# Mutating a minibinder against a Helicobacter HAD family hydrolase

The target is a HAD family hydrolase from Helicobacter.

Target sequence: MAKIMGIKGFILDLDNTLYDENQYLYNVFLDFWTKYFFTQENFEDICTQTLSDETRLHSKDIFRTFLELTPLGYAQNYHDELFSIYASIQCKLSLYEDAQEFLDFLKQQDYQIAILTNGPIQAQKNKINNLKITGIPIFYAREDGIEYEKPHPKAFLKVLNHFRLSPKDCCMIGDNPYTDIEGADKARILPILLKRGYAKNVQNHIQCDTISNFKVLKDLIK

Starting binder sequence: VKFPELSLSDVQREGPDGFRIVRREMRRLAGDDRAAYARLVELLRTGDDEGFQAYLDELERRRAAR

Predicted starting complex, target first:
């Protein structure tokens, strides 16, 4: 925690760091469900199971996982439909309260801020729009190819160049040890693990400071 | 019928029973009209609370007129 003193640039993950991605996925699955199953009572049971921490940790394809719990099962056309909804659905999303307060504080104190996010670019842009995040540079790690997503250091280096800061003057805050923390470590950026979201109980292989919310950071960097 | 002024995300956070109650009432008012039900879902998920309540009231009026 003492290492956060003197940080000038904050790199932030989006999903499950600034907001609960389950808000977004819930709306995607409900839109699909409404087309095929609107008279059936068990959506919440299926959605809760799909979005559970255990399922999210082990699923390689959350749309396939969802479909396999429904009477339809997996088919490429249903998966394509879910992906299309995921890329463009309009819904009200809310930042975590402490995340909103932290972003406002960083802006007021003239810190450099960037969001660095994995995932399909159109979907991530849609999430940013629905969250009404403005005035913060967004770096889409997949922009140069899926192989350059976090934990690959390339996108972190792009953020450093944008900030015109050295790695030692920056930190990365994220919820995923295998992307955010590992990627920051590779780029020599101070990693801070946020233990919130479905990966909160995963053993982190890299020694780093951990937080459960943003309030403690705000108090440290006044 | 009045519903809480909550988004679907906020209703989800209150637990499955809260959302089941809201969805059940939406289905009751929409009946077999999938398009009416889907409109209610859209209004709720986009946070259009005034539009959601106005459309619920319209569907209730249609049911009362039968």
């Amino acid at each position: 925690m003492a290492k956060i003193m003197g940080i000038k640039g904050f790199i932030l993950d989006l999903d499950n760091t600034l907001y609960d991605e389950n808000q977004y996925l819930y709306n995607v699955f409900l839109d699909f469900w409404t087309k095929y199953f609107f008279t059936q009572e068990n959506f919440e049971d299926i959605c809760t199971q799909t979005l559970s921490d255990e399922t999210r940790l082990h699923s390689k394809d959350i749309f396939r996982t969802f479909l396999e719990l429904t009477p339809l099962g997996y088919a490429q056309n249903y998966h394509d439909e879910l992906f299309s909804i995921y890329a463009s659905i309009q819904c009200k999303l809310s930042l975590y309260e402490d995340a909103q307060e932290f972003l406002d504080f960083l802006k007021q104190q003239d810190y450099q801020i960037a969001i660095l996010t994995n995932g399909p670019i159109q979907a991530q842009k849609n999430k940013i729009n629905n969250l009404k995040i403005t005035g913060i540079p967004i770096f889409y790690a997949r922009e140069d190819g899926i192989e350059y997503e976090k934990p690959h250091p390339k996108a972190f280096l792009k953020v450093l160049n944008h900030f015109r800061l050295s790695p030692k003057d920056c930190c990365m805050i994220g919820d995923n040890p295998y992307t955010d923390i590992e990627g920051a470590d590779k780029a020599r950026i101070l990693p801070i693990l946020l233990k919130r979201g479905y990966a909160k109980n995963v053993q982190n292989h890299i020694q780093c400071d951990t937080i459960s919310n943003f309030k403690v950071l705000k108090d440290l960097i006044k | 019928v009045k519903f809480p002024e909550l988004s679907l995300s906020d209703v989800q956070r209150e637990g499955p029973d809260g959302f089941r109650i809201v969805r059940r009432e939406m289905r009751r008012l929409a009946g077999d009209d999938r398009a009416a039900y889907a409109r209610l879902v859209e209004l709720l998920r986009t946070g259009d609370d005034e539009g959601f309540q106005a459309y619920l009231d319209e569907l209730e009026r249609r049911r009362a007129a039968r």

All structures and effects on binding here are computed, not measured, and reflect how a structure prediction model scores the interface.

## The binder's third helix and tail

How does the starting binder fare with Tyr37Trp and Arg45Pro, both in helix 3?

Result: Predicted affinity decreases sharply, and the mutant has no reliable docked structure. Tyr37 originally rests on the target's Thr34 and Phe38. Arg45 forms a salt bridge with target Asp31, hydrogen-bonds to the backbone of Gln90 and Lys92, and lies against Asn27, Ile89 and Cys91. Proline lacks both the charge and a backbone NH, but the larger tryptophan could also contribute.

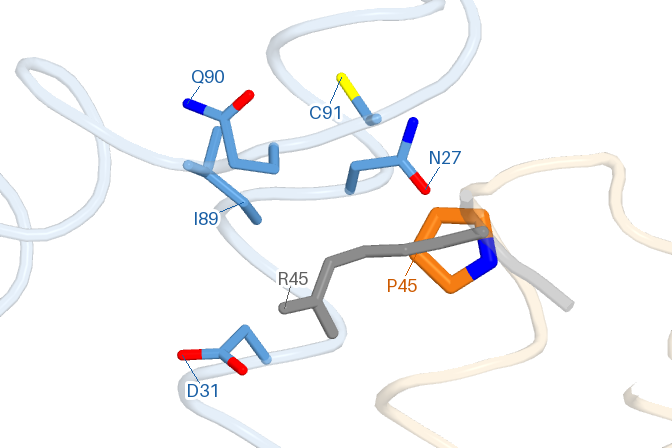
Arg45Pro near target Asp31, Ile89 and Gln90, with the old side chain gray, the new one orange and target residues blue. These views use one predicted model apiece and draw its polar contacts as dashes; the text goes by what most predictions agree on, which may be fewer bonds.

What does Arg34Pro do, earlier in the same helix?

Result: This mutant is far inferior by the score and cannot be placed with confidence. Arg34 leans on the target's Phe38. Proline probably gives up that contact and may distort the helix.

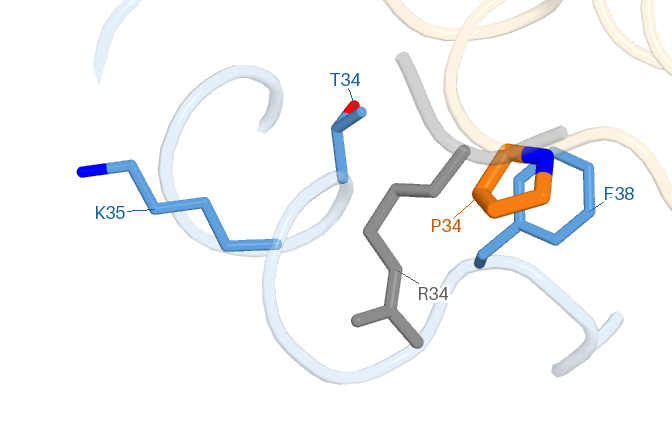
Arg34Pro beside target Thr34, Lys35 and Phe38.

Does Arg66Gln, at the binder's C-terminus, matter?

Result: Predicted affinity is essentially unchanged. Neither residue holds a contact with the target, and small shifts around binder Phe19 and Arg23 have no evident net effect.

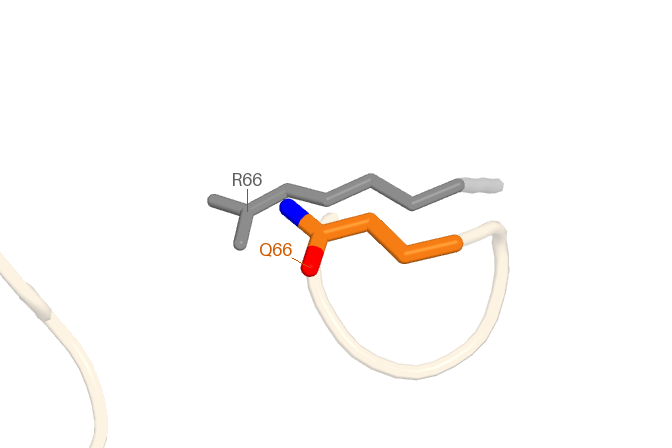
Arg66Gln, with no target residue close enough to draw.

What follows from Thr46Ser in helix 3?

Result: The mutant is inferior by the score. Threonine sits against the target's Gln90, whereas serine only grazes Lys92. Among other shifts, binder Arg27 loses its salt bridge to target Glu41, and binder Arg45 leaves target Asn27. Threonine's methyl group may help seat this end of the helix.

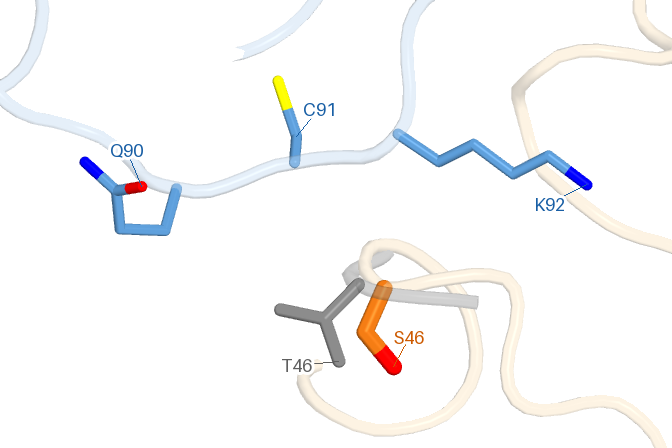
Thr46Ser near target Gln90, Cys91 and Lys92.

## The binder's first and second helices

What happens when Phe19Tyr, in helix 2, joins Arg66Gln?

Result: The score hardly moves, so the starting binder remains the best design so far. Phe19 touches the target's Tyr26, Leu30, Phe43 and Glu44. Tyrosine keeps only Tyr26, but binder Arg23 picks up Leu30 and Phe43, which may compensate.

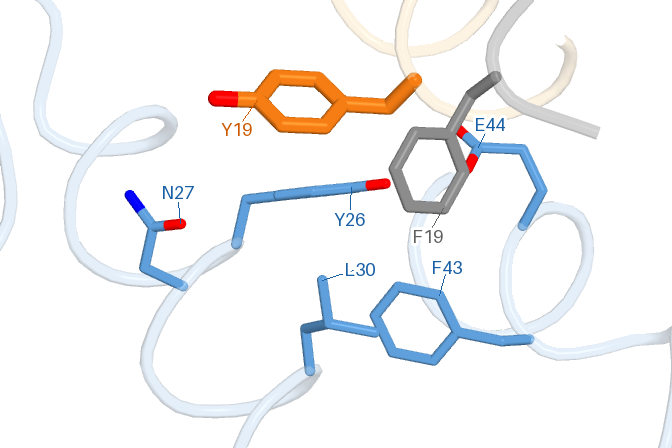
Phe19Tyr among target Tyr26, Leu30, Phe43 and Glu44.

How do Gly18Ala and Ile21Pro, both in helix 2, compare?

Result: Predicted affinity increases, and this becomes the best design so far, with both mutations carried forward. Neither position touches the target consistently, before or after. Nearby, binder Pro16 gains contact with target Tyr26 and Cys47, although binder Phe19 leaves Leu30 and binder Asp17 approaches the target's like-charged Asp45. The pair may reshape or stiffen the start of the helix, but neither mutation can be credited alone.

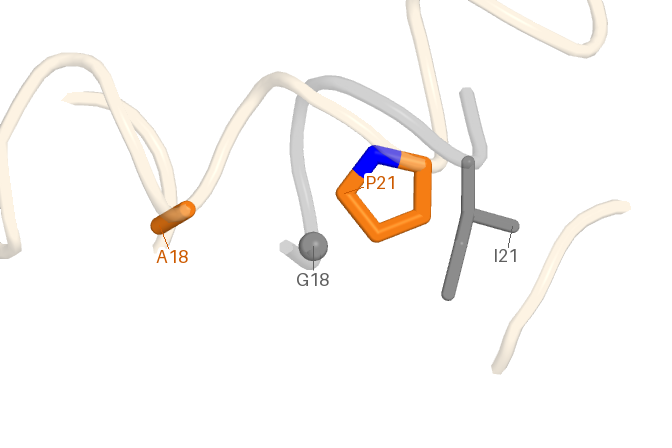
Gly18Ala and Ile21Pro, with no target residue within drawing range.

What is the effect of Arg23Glu, further along helix 2?

Result: Predicted affinity decreases steeply, leaving no dependable model of the complex. Arg23 forms a salt bridge with the target's Glu44, hydrogen-bonds to the backbone of Glu41 and presses against Phe43. Glutamate likely turns attraction to this acidic patch into repulsion.

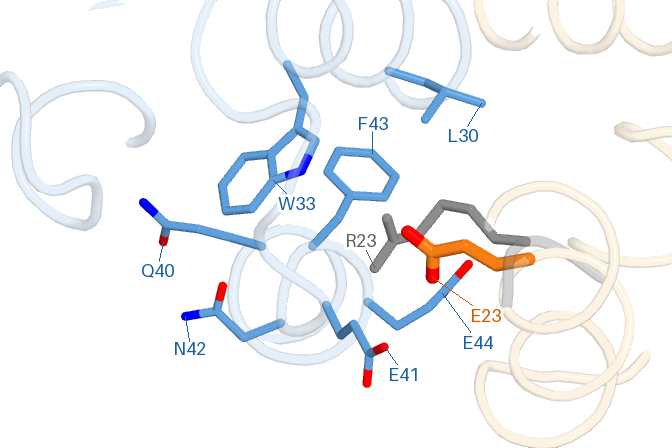
Arg23Glu facing target Glu41, Phe43 and Glu44.

What about Phe19Asp together with Arg23Tyr?

Result: By the score the pair is far inferior, and its placement is uncertain. Aspartate replaces the ring that rests on target Tyr26 with a negative charge, while tyrosine cannot reproduce arginine's salt bridge to target Glu44. Either change, or both, could be responsible.

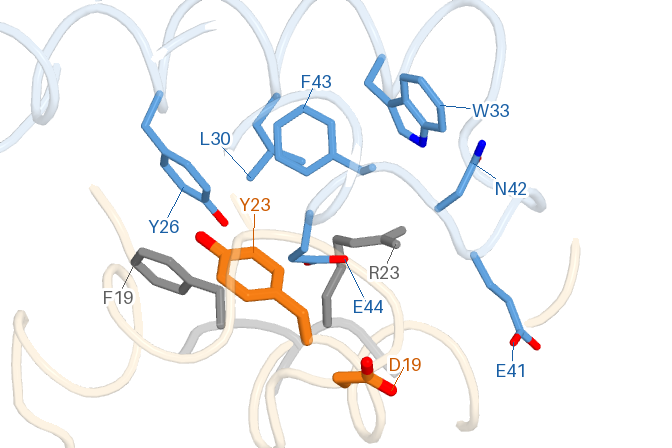
Phe19Asp and Arg23Tyr near target Tyr26, Leu30, Phe43 and Glu44.

Does Glu14Gln in helix 1 make a difference?

Result: Predicted affinity stays about level. Neither side chain engages the target steadily, so this charge seems dispensable.

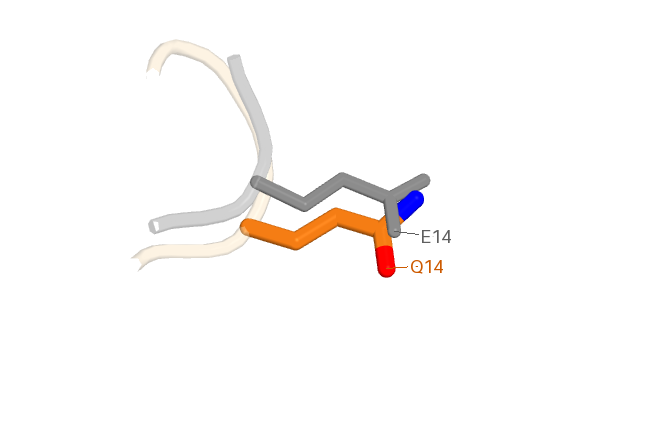
Glu14Gln, with no target residue near enough to show.

How does Gln12Asp, in the same helix, perform?

Result: It roughly ties with the best design so far. Gln12 has no stable contact in that design, while aspartate touches and hydrogen-bonds to the target's Gln23. An exposed hydrogen bond competes with water, which may be why it adds no clear benefit.

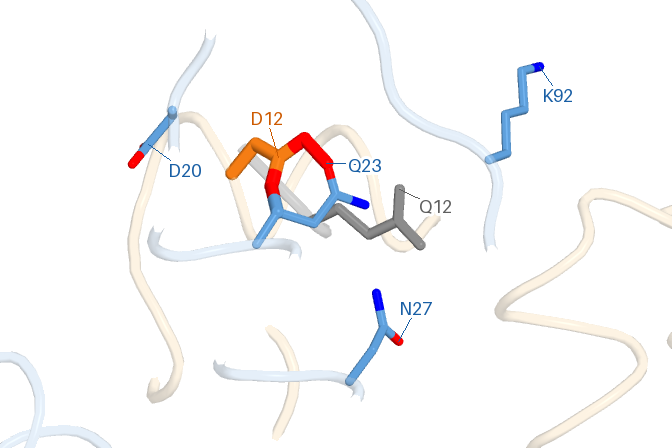
Gln12Asp near target Asp20, Gln23 and Asn27.

What comes of Asp17Asn in helix 2?

Result: The score is much the same, and the mutation is not kept. Asp17 lies near the target's negative Asp45, whereas neutral asparagine just brushes Glu44, Asp45 and Thr48. Any repulsion it relieves appears to be minor.

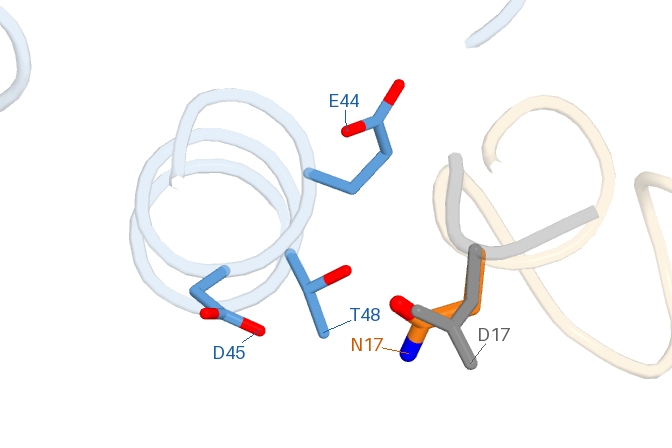
Asp17Asn beside target Glu44, Asp45 and Thr48.

## The binder's third helix and adjoining loop

How does Arg45His fare in helix 3?

Result: Predicted affinity decreases. Histidine keeps the backbone bond to the target's Lys92, hydrogen-bonds to Asn27 and touches Leu30, Asp31 and Ile89. However, it loses the Asp31 salt bridge, the Gln90 hydrogen bond and the Cys91 contact. A shorter, mostly neutral side chain seems an incomplete substitute.

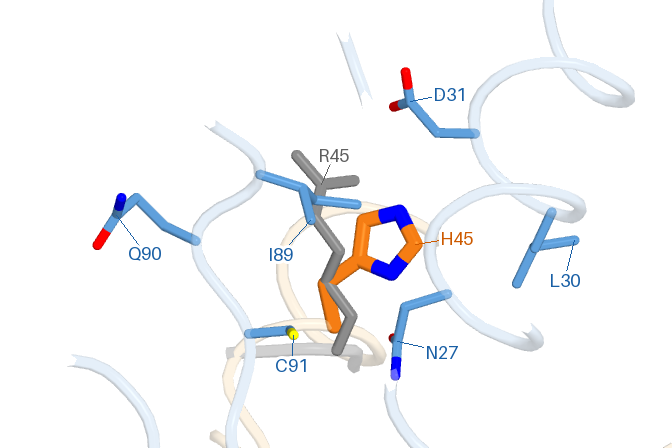
Arg45His among target Asn27, Leu30, Asp31 and Ile89.

What does Arg45Phe do at that position?

Result: The mutant is greatly inferior by the score, with no trustworthy binding position. Phenylalanine can neither pair with target Asp31 nor donate a side-chain hydrogen bond, as arginine and histidine do. Hydrophobic bulk alone apparently does not suit this site.

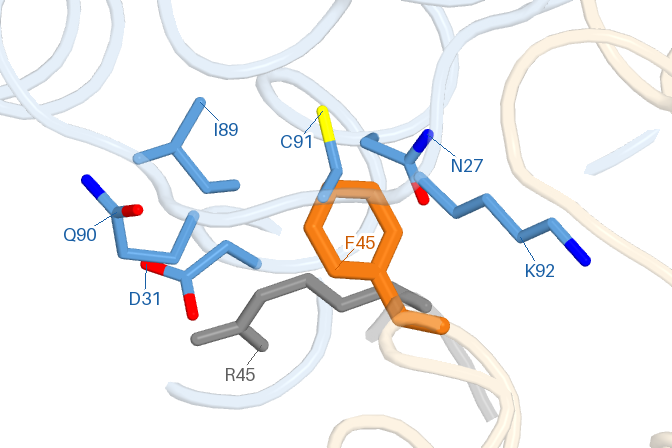
Arg45Phe near target Asp31, Ile89, Gln90 and Cys91.

One helical turn earlier, what is the effect of Val41Arg?

Result: There is a large decrease in predicted affinity, and the docking becomes unreliable. Val41 makes a nonpolar contact with the target's Leu30. A long, charged side chain probably crowds this spot and is costly to bury.

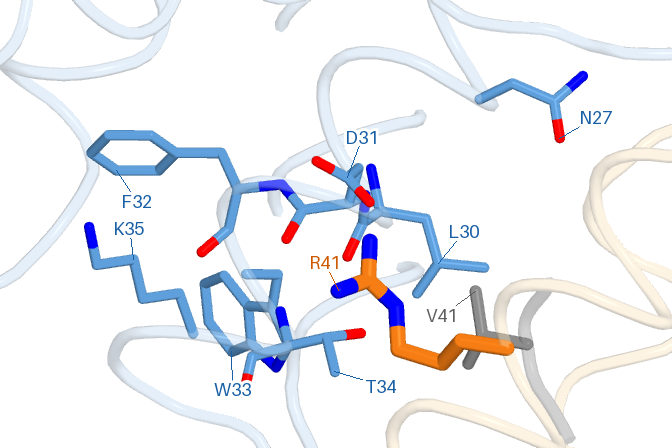
Val41Arg near target Leu30, Asp31 and Thr34.

How do Gln12Arg and Arg45Lys perform together?

Result: Predicted affinity is about the same, and neither is adopted. Position 12 still has no lasting contact. Lys45 loses the hydrogen bond to target Gln90 but preserves the Asp31 salt bridge, the Lys92 backbone bond and the packing against Asn27, Ile89 and Cys91. Alongside histidine and phenylalanine, this suggests that a positive charge on a long, flexible side chain is what counts.

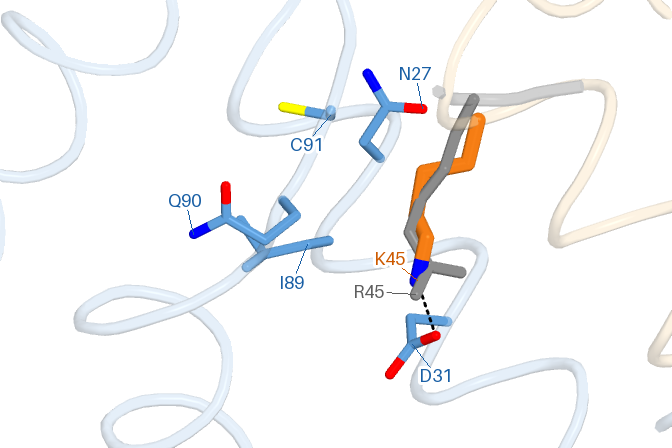
Arg45Lys near target Asn27, Asp31, Ile89 and Cys91.

What happens with Gly47Ala, in the loop after helix 3?

Result: The mutant is superior by the score and becomes the best design so far. Glycine scarcely reaches the target's Lys92, whereas alanine settles against it. Binder Gln12 and Arg13 gain hydrogen bonds to target Asn27 and Ser94, respectively, and binder Phe19 regains Leu30. Binder Pro16 leaves target Cys47, and binder Asp17 moves away from target Asp45. The methyl group may both add packing and steady the loop.

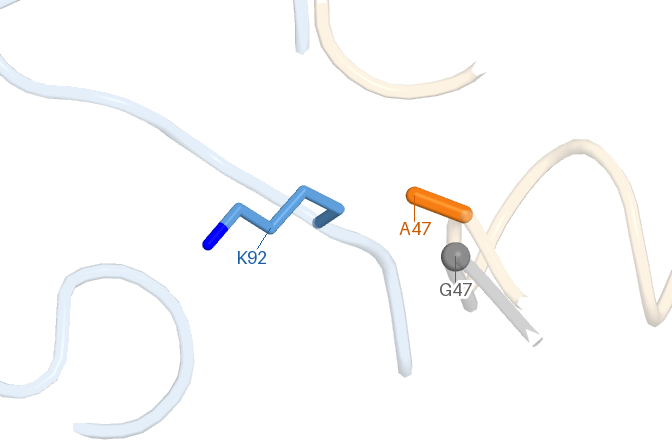
Gly47Ala beside target Lys92.

## The binder's N-terminal region

What do Asp10Glu and Glu14Gln do in helix 1?

Result: Predicted affinity shows no clear change. Neither position has a steady target contact before or after, which fits their tolerance of similar polar residues.

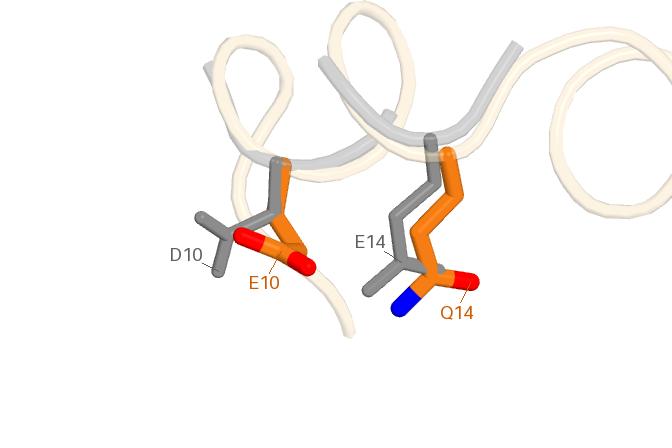
Asp10Glu and Glu14Gln, with no target residue close enough to draw.

And Leu6Met, in the preceding loop, combined with Asp10Glu?

Result: This mutant scores on a par with the best design so far and is not kept. Neither position engages the target consistently. Binder Arg13 adds packing against target Ser94, without evident benefit.

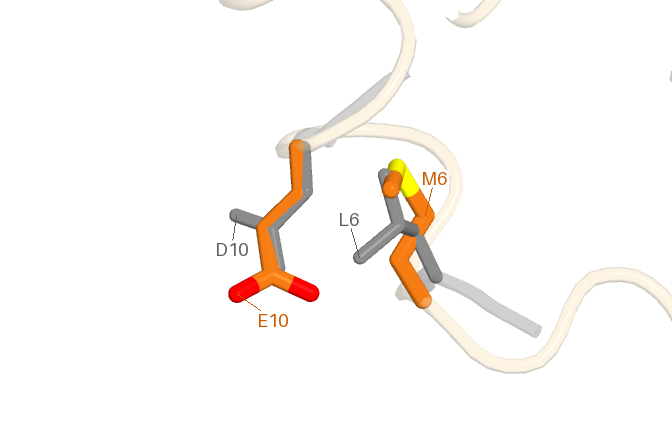
Leu6Met and Asp10Glu, with no target residue within drawing range.

## The whole interface

The best design overall carries Gly18Ala, Ile21Pro and Gly47Ala. It is far superior to the starting binder by the score, and its interface is modelled with confidence.

Final binder sequence: VKFPELSLSDVQREGPDAFRPVRREMRRLAGDDRAAYARLVELLRTADDEGFQAYLDELERRRAAR

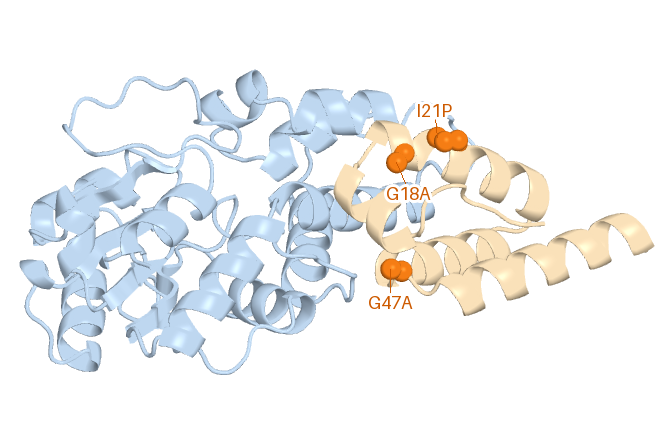
The final complex, with the target pale blue, the binder pale orange and the side chains that differ from the start as orange spheres.

The predictions favor positive side chains opposite the target's acidic residues. Binder Arg20 and Arg23 pair with target Asp45 and Glu44, respectively, although Arg20 is untested by mutation. Binder position 45 needs to reach target Asp31, using arginine or apparently lysine.

Around these charges, the models favor an aromatic ring at binder position 19 against target Tyr26, and a compact nonpolar residue at 41 against Leu30. They retain binder Arg34 and Tyr37 by target Phe38, and prefer threonine to serine at binder position 46 and alanine to glycine at 47, beside target Lys92. The binder's Ala18 and Pro21 are favored as a pair, despite making no steady contact. The mutations tried at binder positions 6, 10, 12, 14, 17 and 66 matter little.

On these predictions, avoid glutamate at binder position 23, proline at 34, arginine at 41, and histidine or phenylalanine at 45. Also avoid Trp37 with Pro45 and Asp19 with Tyr23, bearing in mind that these are assessed only as pairs.